# Mutation by mutation: an antibody against a DUF2241 domain protein

The target is the DUF2241 domain-containing protein from *Desulfonatronum thiosulfatophilum*.

Target sequence: MNAETELQTLIATMKPSLHAQPYVFCSIDEVVFARLPFIPLGTFHEPEGVTIIATREQASDSGLEFDMSWACVTLEVRSSLMAVGFLALITARLARTGISVKPVSAFQHDQLFVPW

Starting antibody Fv, with each chain numbered sequentially from its own first residue: VH: EVQLQESGPSLVKPSQTLSLTCSVTGDSVFRIVWSWIRKFPGNKLEYMGYINNYGDTYYHPSLKSRISITRDTSKNQHYLQLSSVTTEDTATYYCANEHFDYWGEGTLVTVSA VL: DIVLTQSPATLSVTPGDSVSLSCRASQSVKNFLHWYQQKSHESPRLLIKYAKKLLSGIPSRFSGSGSGTDFTLSINSVETEDFGMYFCQQEGVSPDTFGGGTKLEIK

Modelled complex:
């Protein structure tokens, strides 16, 4: 099976689900994080601050700064069922078409963030 | 719609502990940081502190030795305790969500012998 | 603590006038500056958050401007229900602080 056919097969089985609203990535300090009036979709603590993933509406309503908006695609196929290199194939294909992607691997499913 | 209601005694003697309850109804699942603010005679407002959904608290430095904010998530309530009160703690006490788009009705607490 | 200085302390106007209320911070609070209205015997009502964002349900005659240290609340064509106290509040530098208020009263 060539790379294009393999990608088509993976796309057919990954069961993508597009979220209805745009998301943003923000870097905030611990004090701002402690006061967030919502639970972020995702959180990652870094030395420079806390990265959060939030809807654009959540971020705007909370005065948070961001540069671009992202569509969130959840891959309904469980992460533990994905073959080695699966996300690499997806991201390489998107890169060849000029589409930026931020992959986020969660315990149950992977998420792909692409430009809104 | 979120509704907040303060309750507790309206009169407290000096040196006692002021204890207030804030009861939250409505869309409380979307409100995870709860705050206390007080308004002194003469229209001066003071932010007192908050408690978040992880139980972390923040207290205004001037109150830190006397204040305690706690919560009971099963009752959708949070509580203010202010110990060793003086007449200068006489104020209207409000609870509010973060970022203060919903406020309780306020409760006047008078500290008097 | 950040001091927020509101001016003027009292502003007497006739309905239909347009007014501007000032809030000046002792150091930068970026855009973390909010405006509240409080009428007699009522709780504060949030009008504008993050300096410029008008809350849903607040009349469009209200607007906010500024960033850093200098902030303005503007009311175009004051209506009779607009009279009362106006407070600014900052959350950009802990602890949160409030301004002393501006009383908007009928002339």

Every structure and every binding outcome below is computed; none has been measured.

## Both chains around the target's helices and loops

Would heavy-chain I32V with light-chain N31G/K49S/Y50P be a gain or a loss for binding to the target?

Prediction: A loss. The starting design stays the current lead. There, heavy-chain I32 in CDR-H1 sits against the target's L36, P37 and F38, while light-chain K49 and Y50 hydrogen-bond to the backbone of D61 and S62. Light-chain N31 only grazes G63. The model of the variant is too uncertain to show which of these contacts survive. Serine is much shorter than lysine, and proline lacks tyrosine's ring and hydroxyl, so lost reach and polarity may contribute, but four mutations together can't be told apart.

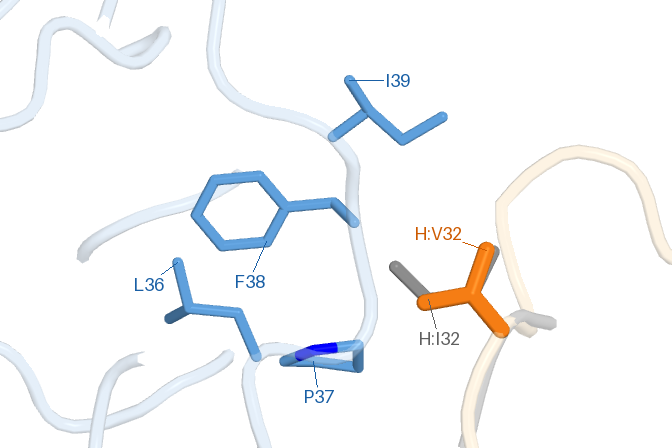
Heavy-chain I32V near the target's L36, P37, F38 and I39, with the old side chain in gray, the new one in orange and the target in blue. Each close-up shows one of several predicted models, with close polar atoms joined by dashes; the description keeps to bonds found in a majority of the models.

Should heavy-chain Y50S with light-chain K49R/K53G/D96K be considered a gain-of-binding variant?

Prediction: No, it loses binding, and the current lead is unchanged. In that lead, heavy-chain Y50 in CDR-H2 lies against the target's R35, and light-chain D96 in CDR-L3 forms a salt bridge with the same arginine. Light-chain K53 in CDR-L2 pairs with D61 and hydrogen-bonds to the backbone of S60. The variant's pose can't be trusted in detail. One likely problem is D96K, which puts a positive charge where a negative one faced R35, though its share of the loss can't be isolated here.

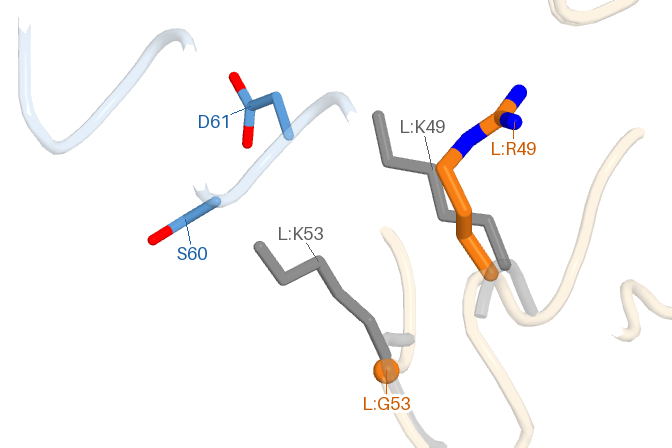
Light-chain K49R and K53G beside the target's S60 and D61.

## Light-chain N31 and K53, heavy-chain V33

Does light-chain N31F leave the binding affinity of the binder intact?

Prediction: No, affinity drops, so N31 stays in the current lead. This CDR-L1 residue has only a light touch on the target's G63 to begin with. Phenylalanine is far bulkier and can't offer asparagine's polar groups, which may disturb this edge of the interface. The new pose is too unsure to say how.

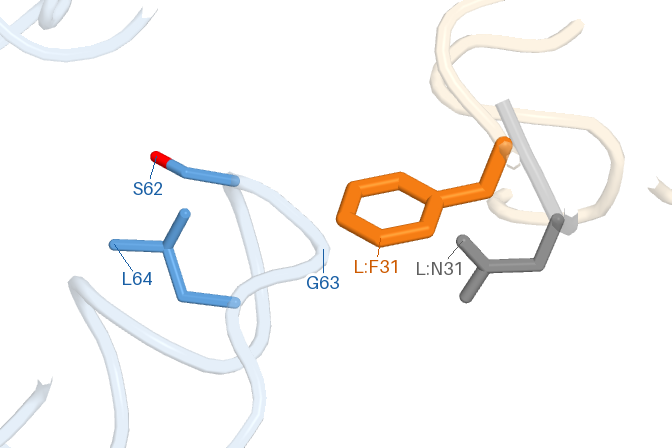
Light-chain N31F near the target's S62, G63 and L64.

Does heavy-chain V33L weaken binding?

Prediction: Yes, it does, and the lead keeps its valine. V33 in CDR-H1 rests against the target's R35. Leucine is just as greasy but larger, so the likely trouble is size rather than polarity. No dependable contact is modelled for the replacement.

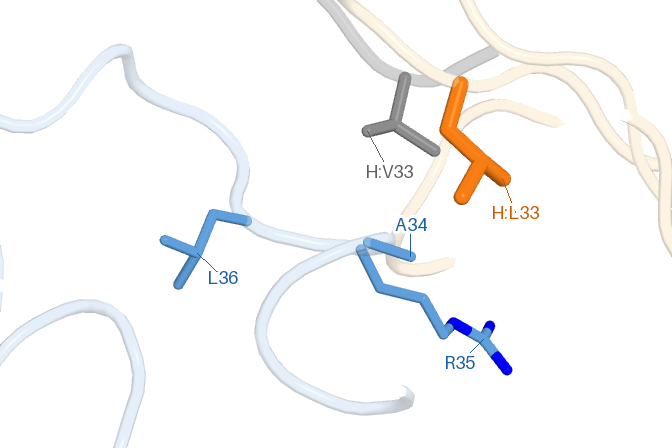
Heavy-chain V33L near the target's A34, R35 and L36.

What's the binding outcome of light-chain K53H?

Prediction: A reduction; the current lead keeps K53. The lysine reaches the backbone of S60 and pairs with the acidic D61. Histidine is also polar, but its compact ring may not reach as a long, flexible chain does. The model doesn't settle on a clear position for it.

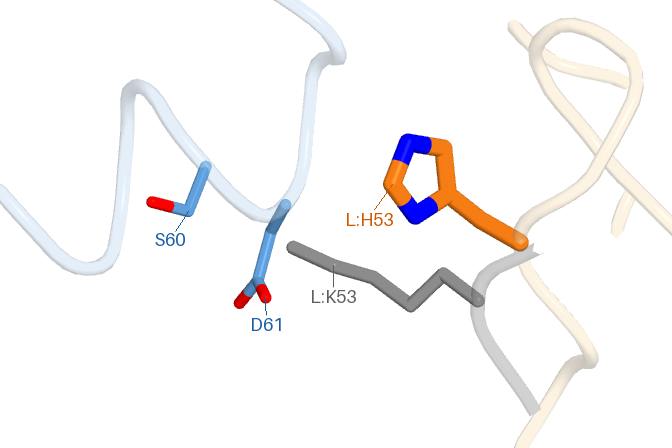
Light-chain K53H beside the target's S60 and D61.

Does the heavy-chain V33A variant show enhanced affinity over the current lead?

Prediction: No, diminished, and V33 is retained. Alanine is smaller than valine, leaving less surface to cover the target's R35. The contacts of the variant can't be read with confidence, but a loss from a smaller side chain, like the one from a larger leucine, fits a position where size matters.

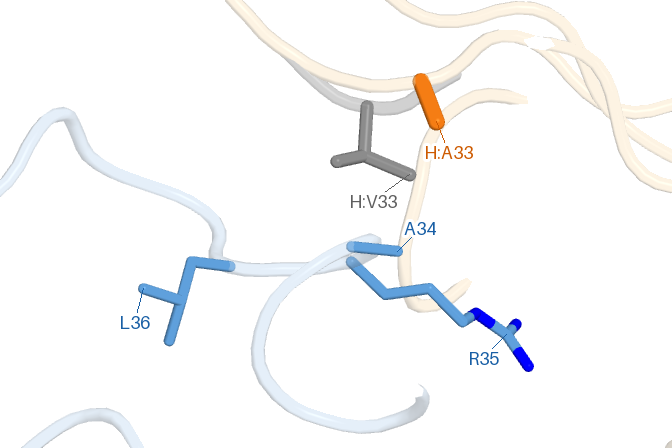
Heavy-chain V33A near the target's A34, R35 and L36.

## The CDR-L3 loop and heavy-chain Y50

Would light-chain S94N be a gain or a loss for binding to the target?

Prediction: A gain. The design carrying N94 becomes the current lead. Serine in CDR-L3 only skims the target's V31, whereas asparagine settles against it. Elsewhere, light-chain K30 now forms a salt bridge with the target's D29. Asparagine's larger side chain plausibly accounts for the fuller contact with V31.

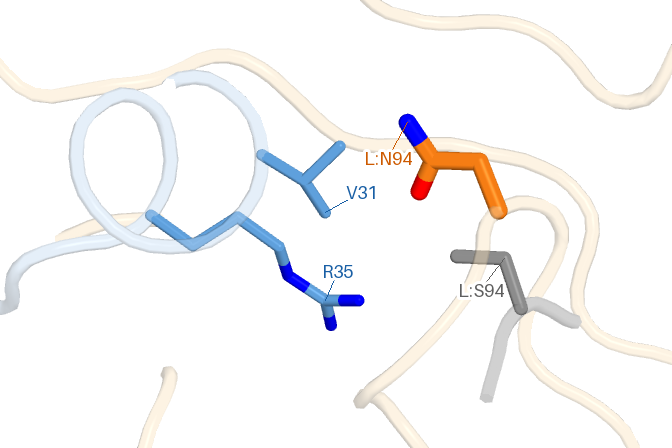
Light-chain S94N near the target's V31 and R35.

Should light-chain N94I be considered a gain-of-binding variant?

Prediction: No, it loses binding, so N94 remains in the lead. Isoleucine still packs against the target's V31, so that contact can't explain the drop. What disappears is nearby: the K30 salt bridge with D29 and the packing of light-chain F32 on V32. Isoleucine can't make asparagine's polar interactions, which may matter here, but the contacts don't show why its neighbors let go.

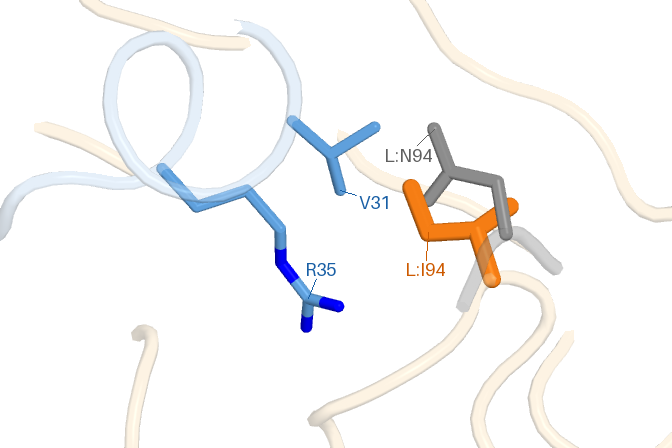
Light-chain N94I near the target's V31 and R35.

Does heavy-chain Y50I leave the binding affinity of the binder intact?

Prediction: No, affinity drops, and the lead keeps its tyrosine. Y50 covers the target's R35 from CDR-H2. Isoleucine has neither the aromatic ring nor the hydroxyl, and probably makes a poorer partner for a charged arginine. Its modelled placement is not reliable.

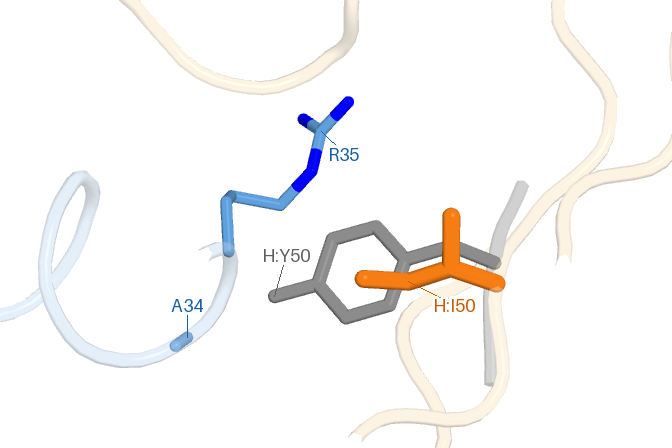
Heavy-chain Y50I near the target's A34 and R35.

Does light-chain D96V weaken binding?

Prediction: Yes, it does; D96 stays in the current lead. The aspartate's salt bridge with the target's R35 is replaced by a glancing contact from valine, which has no charge to offer. Heavy-chain E98 also loses its packing and salt bridge with R35. Losing negative charge around this arginine is the likely cause.

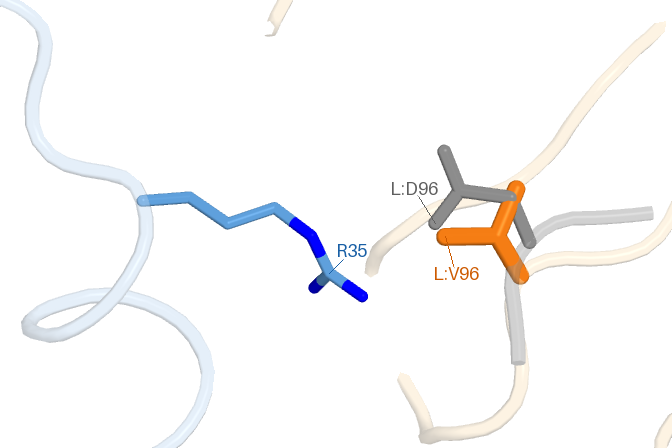
Light-chain D96V facing the target's R35.

## The S60 backbone and the surroundings of R35

What's the binding outcome of light-chain K53Q?

Prediction: An improvement, and the design with Q53 becomes the current lead. By this stage the lead's K53 has only a marginal contact with the target's S60. Glutamine makes a hydrogen bond to the S60 backbone. It is uncharged, but it keeps a fairly long, flexible, polar side chain, which seems to be enough here.

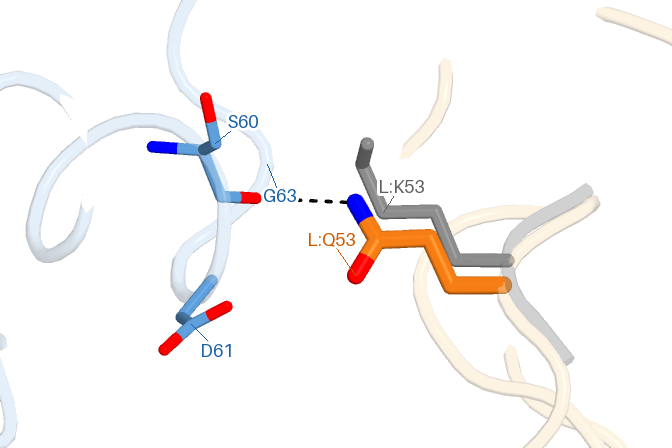
Light-chain K53Q near the target's S60, D61 and G63.

Does the heavy-chain I32N/S35R/Y50P/F100L variant show enhanced affinity over the current lead?

Prediction: No, it is greatly diminished, and none of the four mutations is kept. In the lead, Y50 packs on the target's R35, S35 and F100 lightly touch that residue, and I32 brushes P37. The variant yields no dependable interface. S35R brings a second positive charge towards the target's R35, a plausible source of repulsion, but the four effects can't be separated.

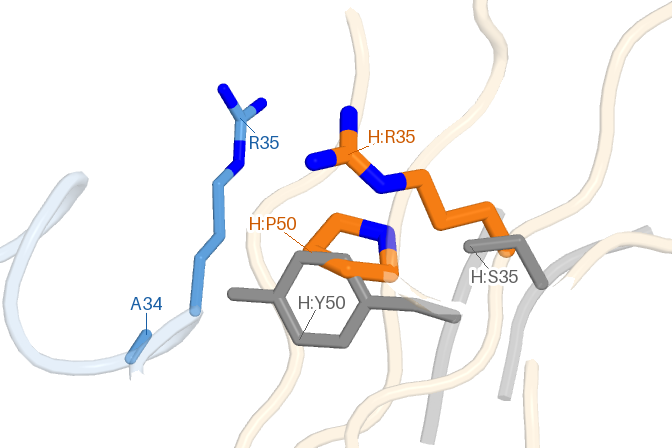
Heavy-chain Y50P and S35R near the target's A34 and R35.

Would heavy-chain Y50W be a gain or a loss for binding to the target?

Prediction: A loss, and a large one, so Y50 stays in the lead. Tryptophan actually packs on both A34 and R35 of the target, and heavy-chain I32 picks up packing on P37. Against that, heavy-chain N53 loses its hydrogen bond to the L36 backbone. Tryptophan's extra bulk may push the loop out of place, though the listed contacts don't account for so large a drop.

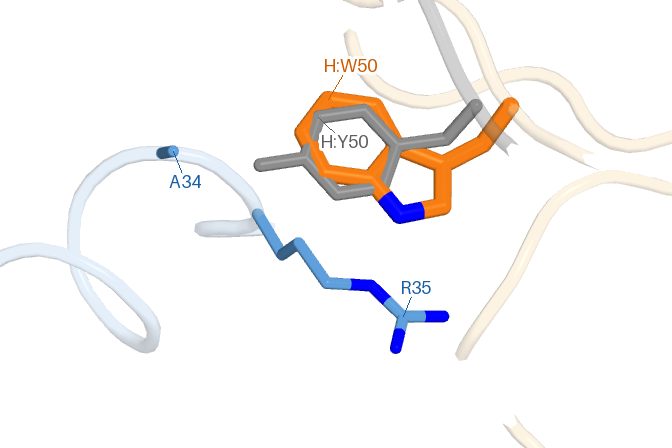
Heavy-chain Y50W near the target's A34 and R35.

## The L36–I39 stretch and V32

Should heavy-chain V33Q/N53F/H99E with light-chain F32T be considered a gain-of-binding variant?

Prediction: No, it loses binding by a wide margin, and the lead is unchanged. The lead has heavy-chain V33 on the target's R35, N53 bonded to the L36 backbone, H99 against P37, and light-chain F32 against V32. None of the replacements has a trustworthy contact. Swapping phenylalanine for the smaller, polar threonine probably suits V32 poorly, but the blame can't be divided among the four.

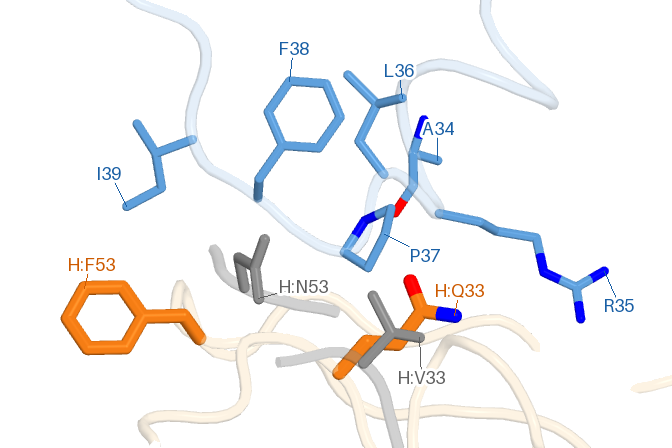
Heavy-chain N53F and V33Q along the target's A34, R35, L36, P37, F38 and I39.

Does light-chain F32V leave the binding affinity of the binder intact?

Prediction: No, affinity drops, and F32 is kept. In CDR-L1, phenylalanine packs on the target's V32; valine finds no lasting contact. Two hydrogen bonds go as well, from heavy-chain N53 to the L36 backbone and from light-chain N31 to the G63 backbone. Valine is also hydrophobic, so its smaller size is the likelier reason.

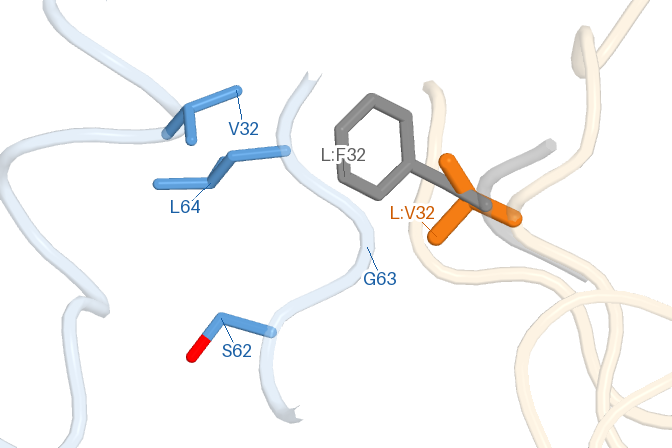
Light-chain F32V near the target's V32, S62, G63 and L64.

Does heavy-chain N53I weaken binding?

Prediction: No, it strengthens it, and the design with I53 becomes the current lead. Asparagine's hydrogen bond to the L36 backbone is exchanged for packing on the target's P37 and F38. Heavy-chain H99 loses its contact with P37, yet the balance is favorable. A greasy side chain plausibly suits these hydrophobic neighbors better than a polar one.

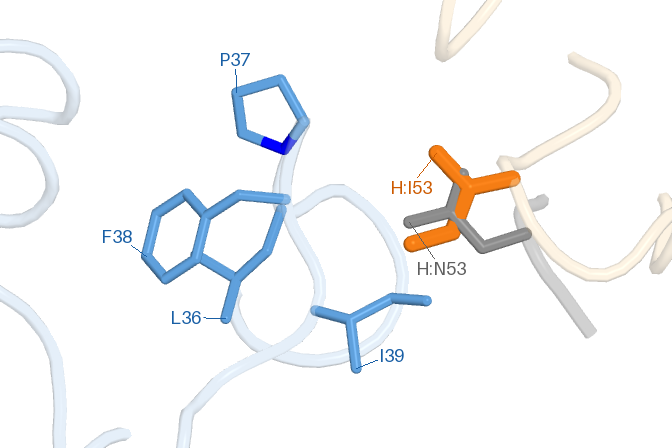
Heavy-chain N53I near the target's L36, P37, F38 and I39.

## The third loops of both chains

What's the binding outcome of heavy-chain E98D/D101G with light-chain E91T/G92N?

Prediction: An improvement, and all four mutations enter the lead. Heavy-chain D98 keeps the salt bridge with the target's R35 that E98 made, without its packing. Light-chain T91 gives up E91's salt bridge with R35 and only grazes it and V31. N92 touches V31 lightly, and heavy-chain G101, like D101 before it, has no steady contact. Light-chain K30 pairs with D29. The retained acid opposite R35 is consistent with the result, but the gain belongs to the set, not to any one mutation.

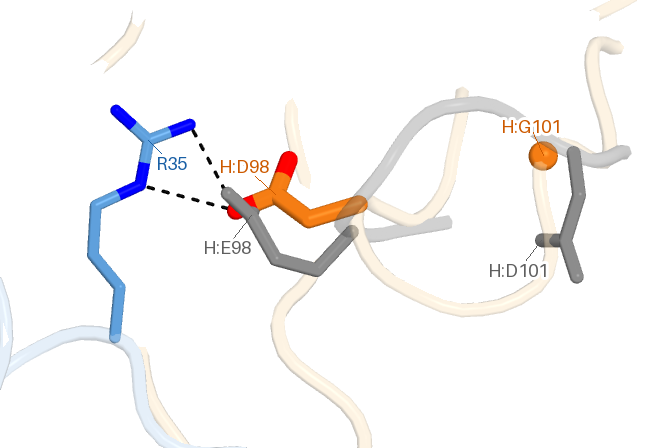
Heavy-chain E98D and D101G near the target's R35.

This last variant is the best design overall, predicted to bind far better than the start: VH: EVQLQESGPSLVKPSQTLSLTCSVTGDSVFRIVWSWIRKFPGNKLEYMGYINIYGDTYYHPSLKSRISITRDTSKNQHYLQLSSVTTEDTATYYCANDHFGYWGEGTLVTVSA VL: DIVLTQSPATLSVTPGDSVSLSCRASQSVKNFLHWYQQKSHESPRLLIKYAKQLLSGIPSRFSGSGSGTDFTLSINSVETEDFGMYFCQQTNVNPDTFGGGTKLEIK

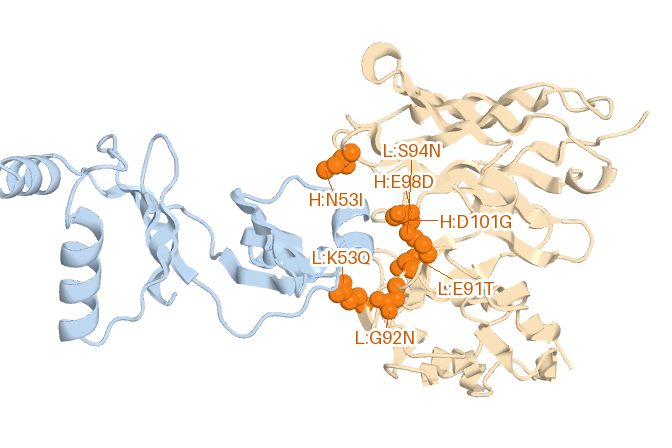
The whole final complex, with the target in pale blue, the binder in pale orange and the side chains that differ from the start as orange spheres.

## What this target wants from a binder

The predictions favor building around the target's R35. Light-chain position 96 wants an acid: valine loses binding on its own, and lysine appears in a losing set. Heavy-chain position 98 works as glutamate or aspartate. Heavy-chain position 50 favors tyrosine; isoleucine is too little, tryptophan is much worse, and serine and proline appear only in losing sets. Heavy-chain position 33 favors valine over both smaller alanine and larger leucine.

Along P37 and F38, heavy-chain position 53 favors isoleucine over asparagine. Phenylalanine there was modelled only within a losing set, so it remains unresolved. On the light chain, F32 should stay large and aromatic against V32, and asparagine at 94 is favored over both serine and isoleucine beside V31. At position 53, glutamine is favored for reaching the S60 backbone, while histidine is not. N31 is better left alone than made into phenylalanine.

The things to avoid are extra positive charge near R35, which is suspect though never tested alone, and the assumption that more contact means tighter binding: tryptophan at heavy-chain position 50 gains contacts and still fares far worse in the predictions.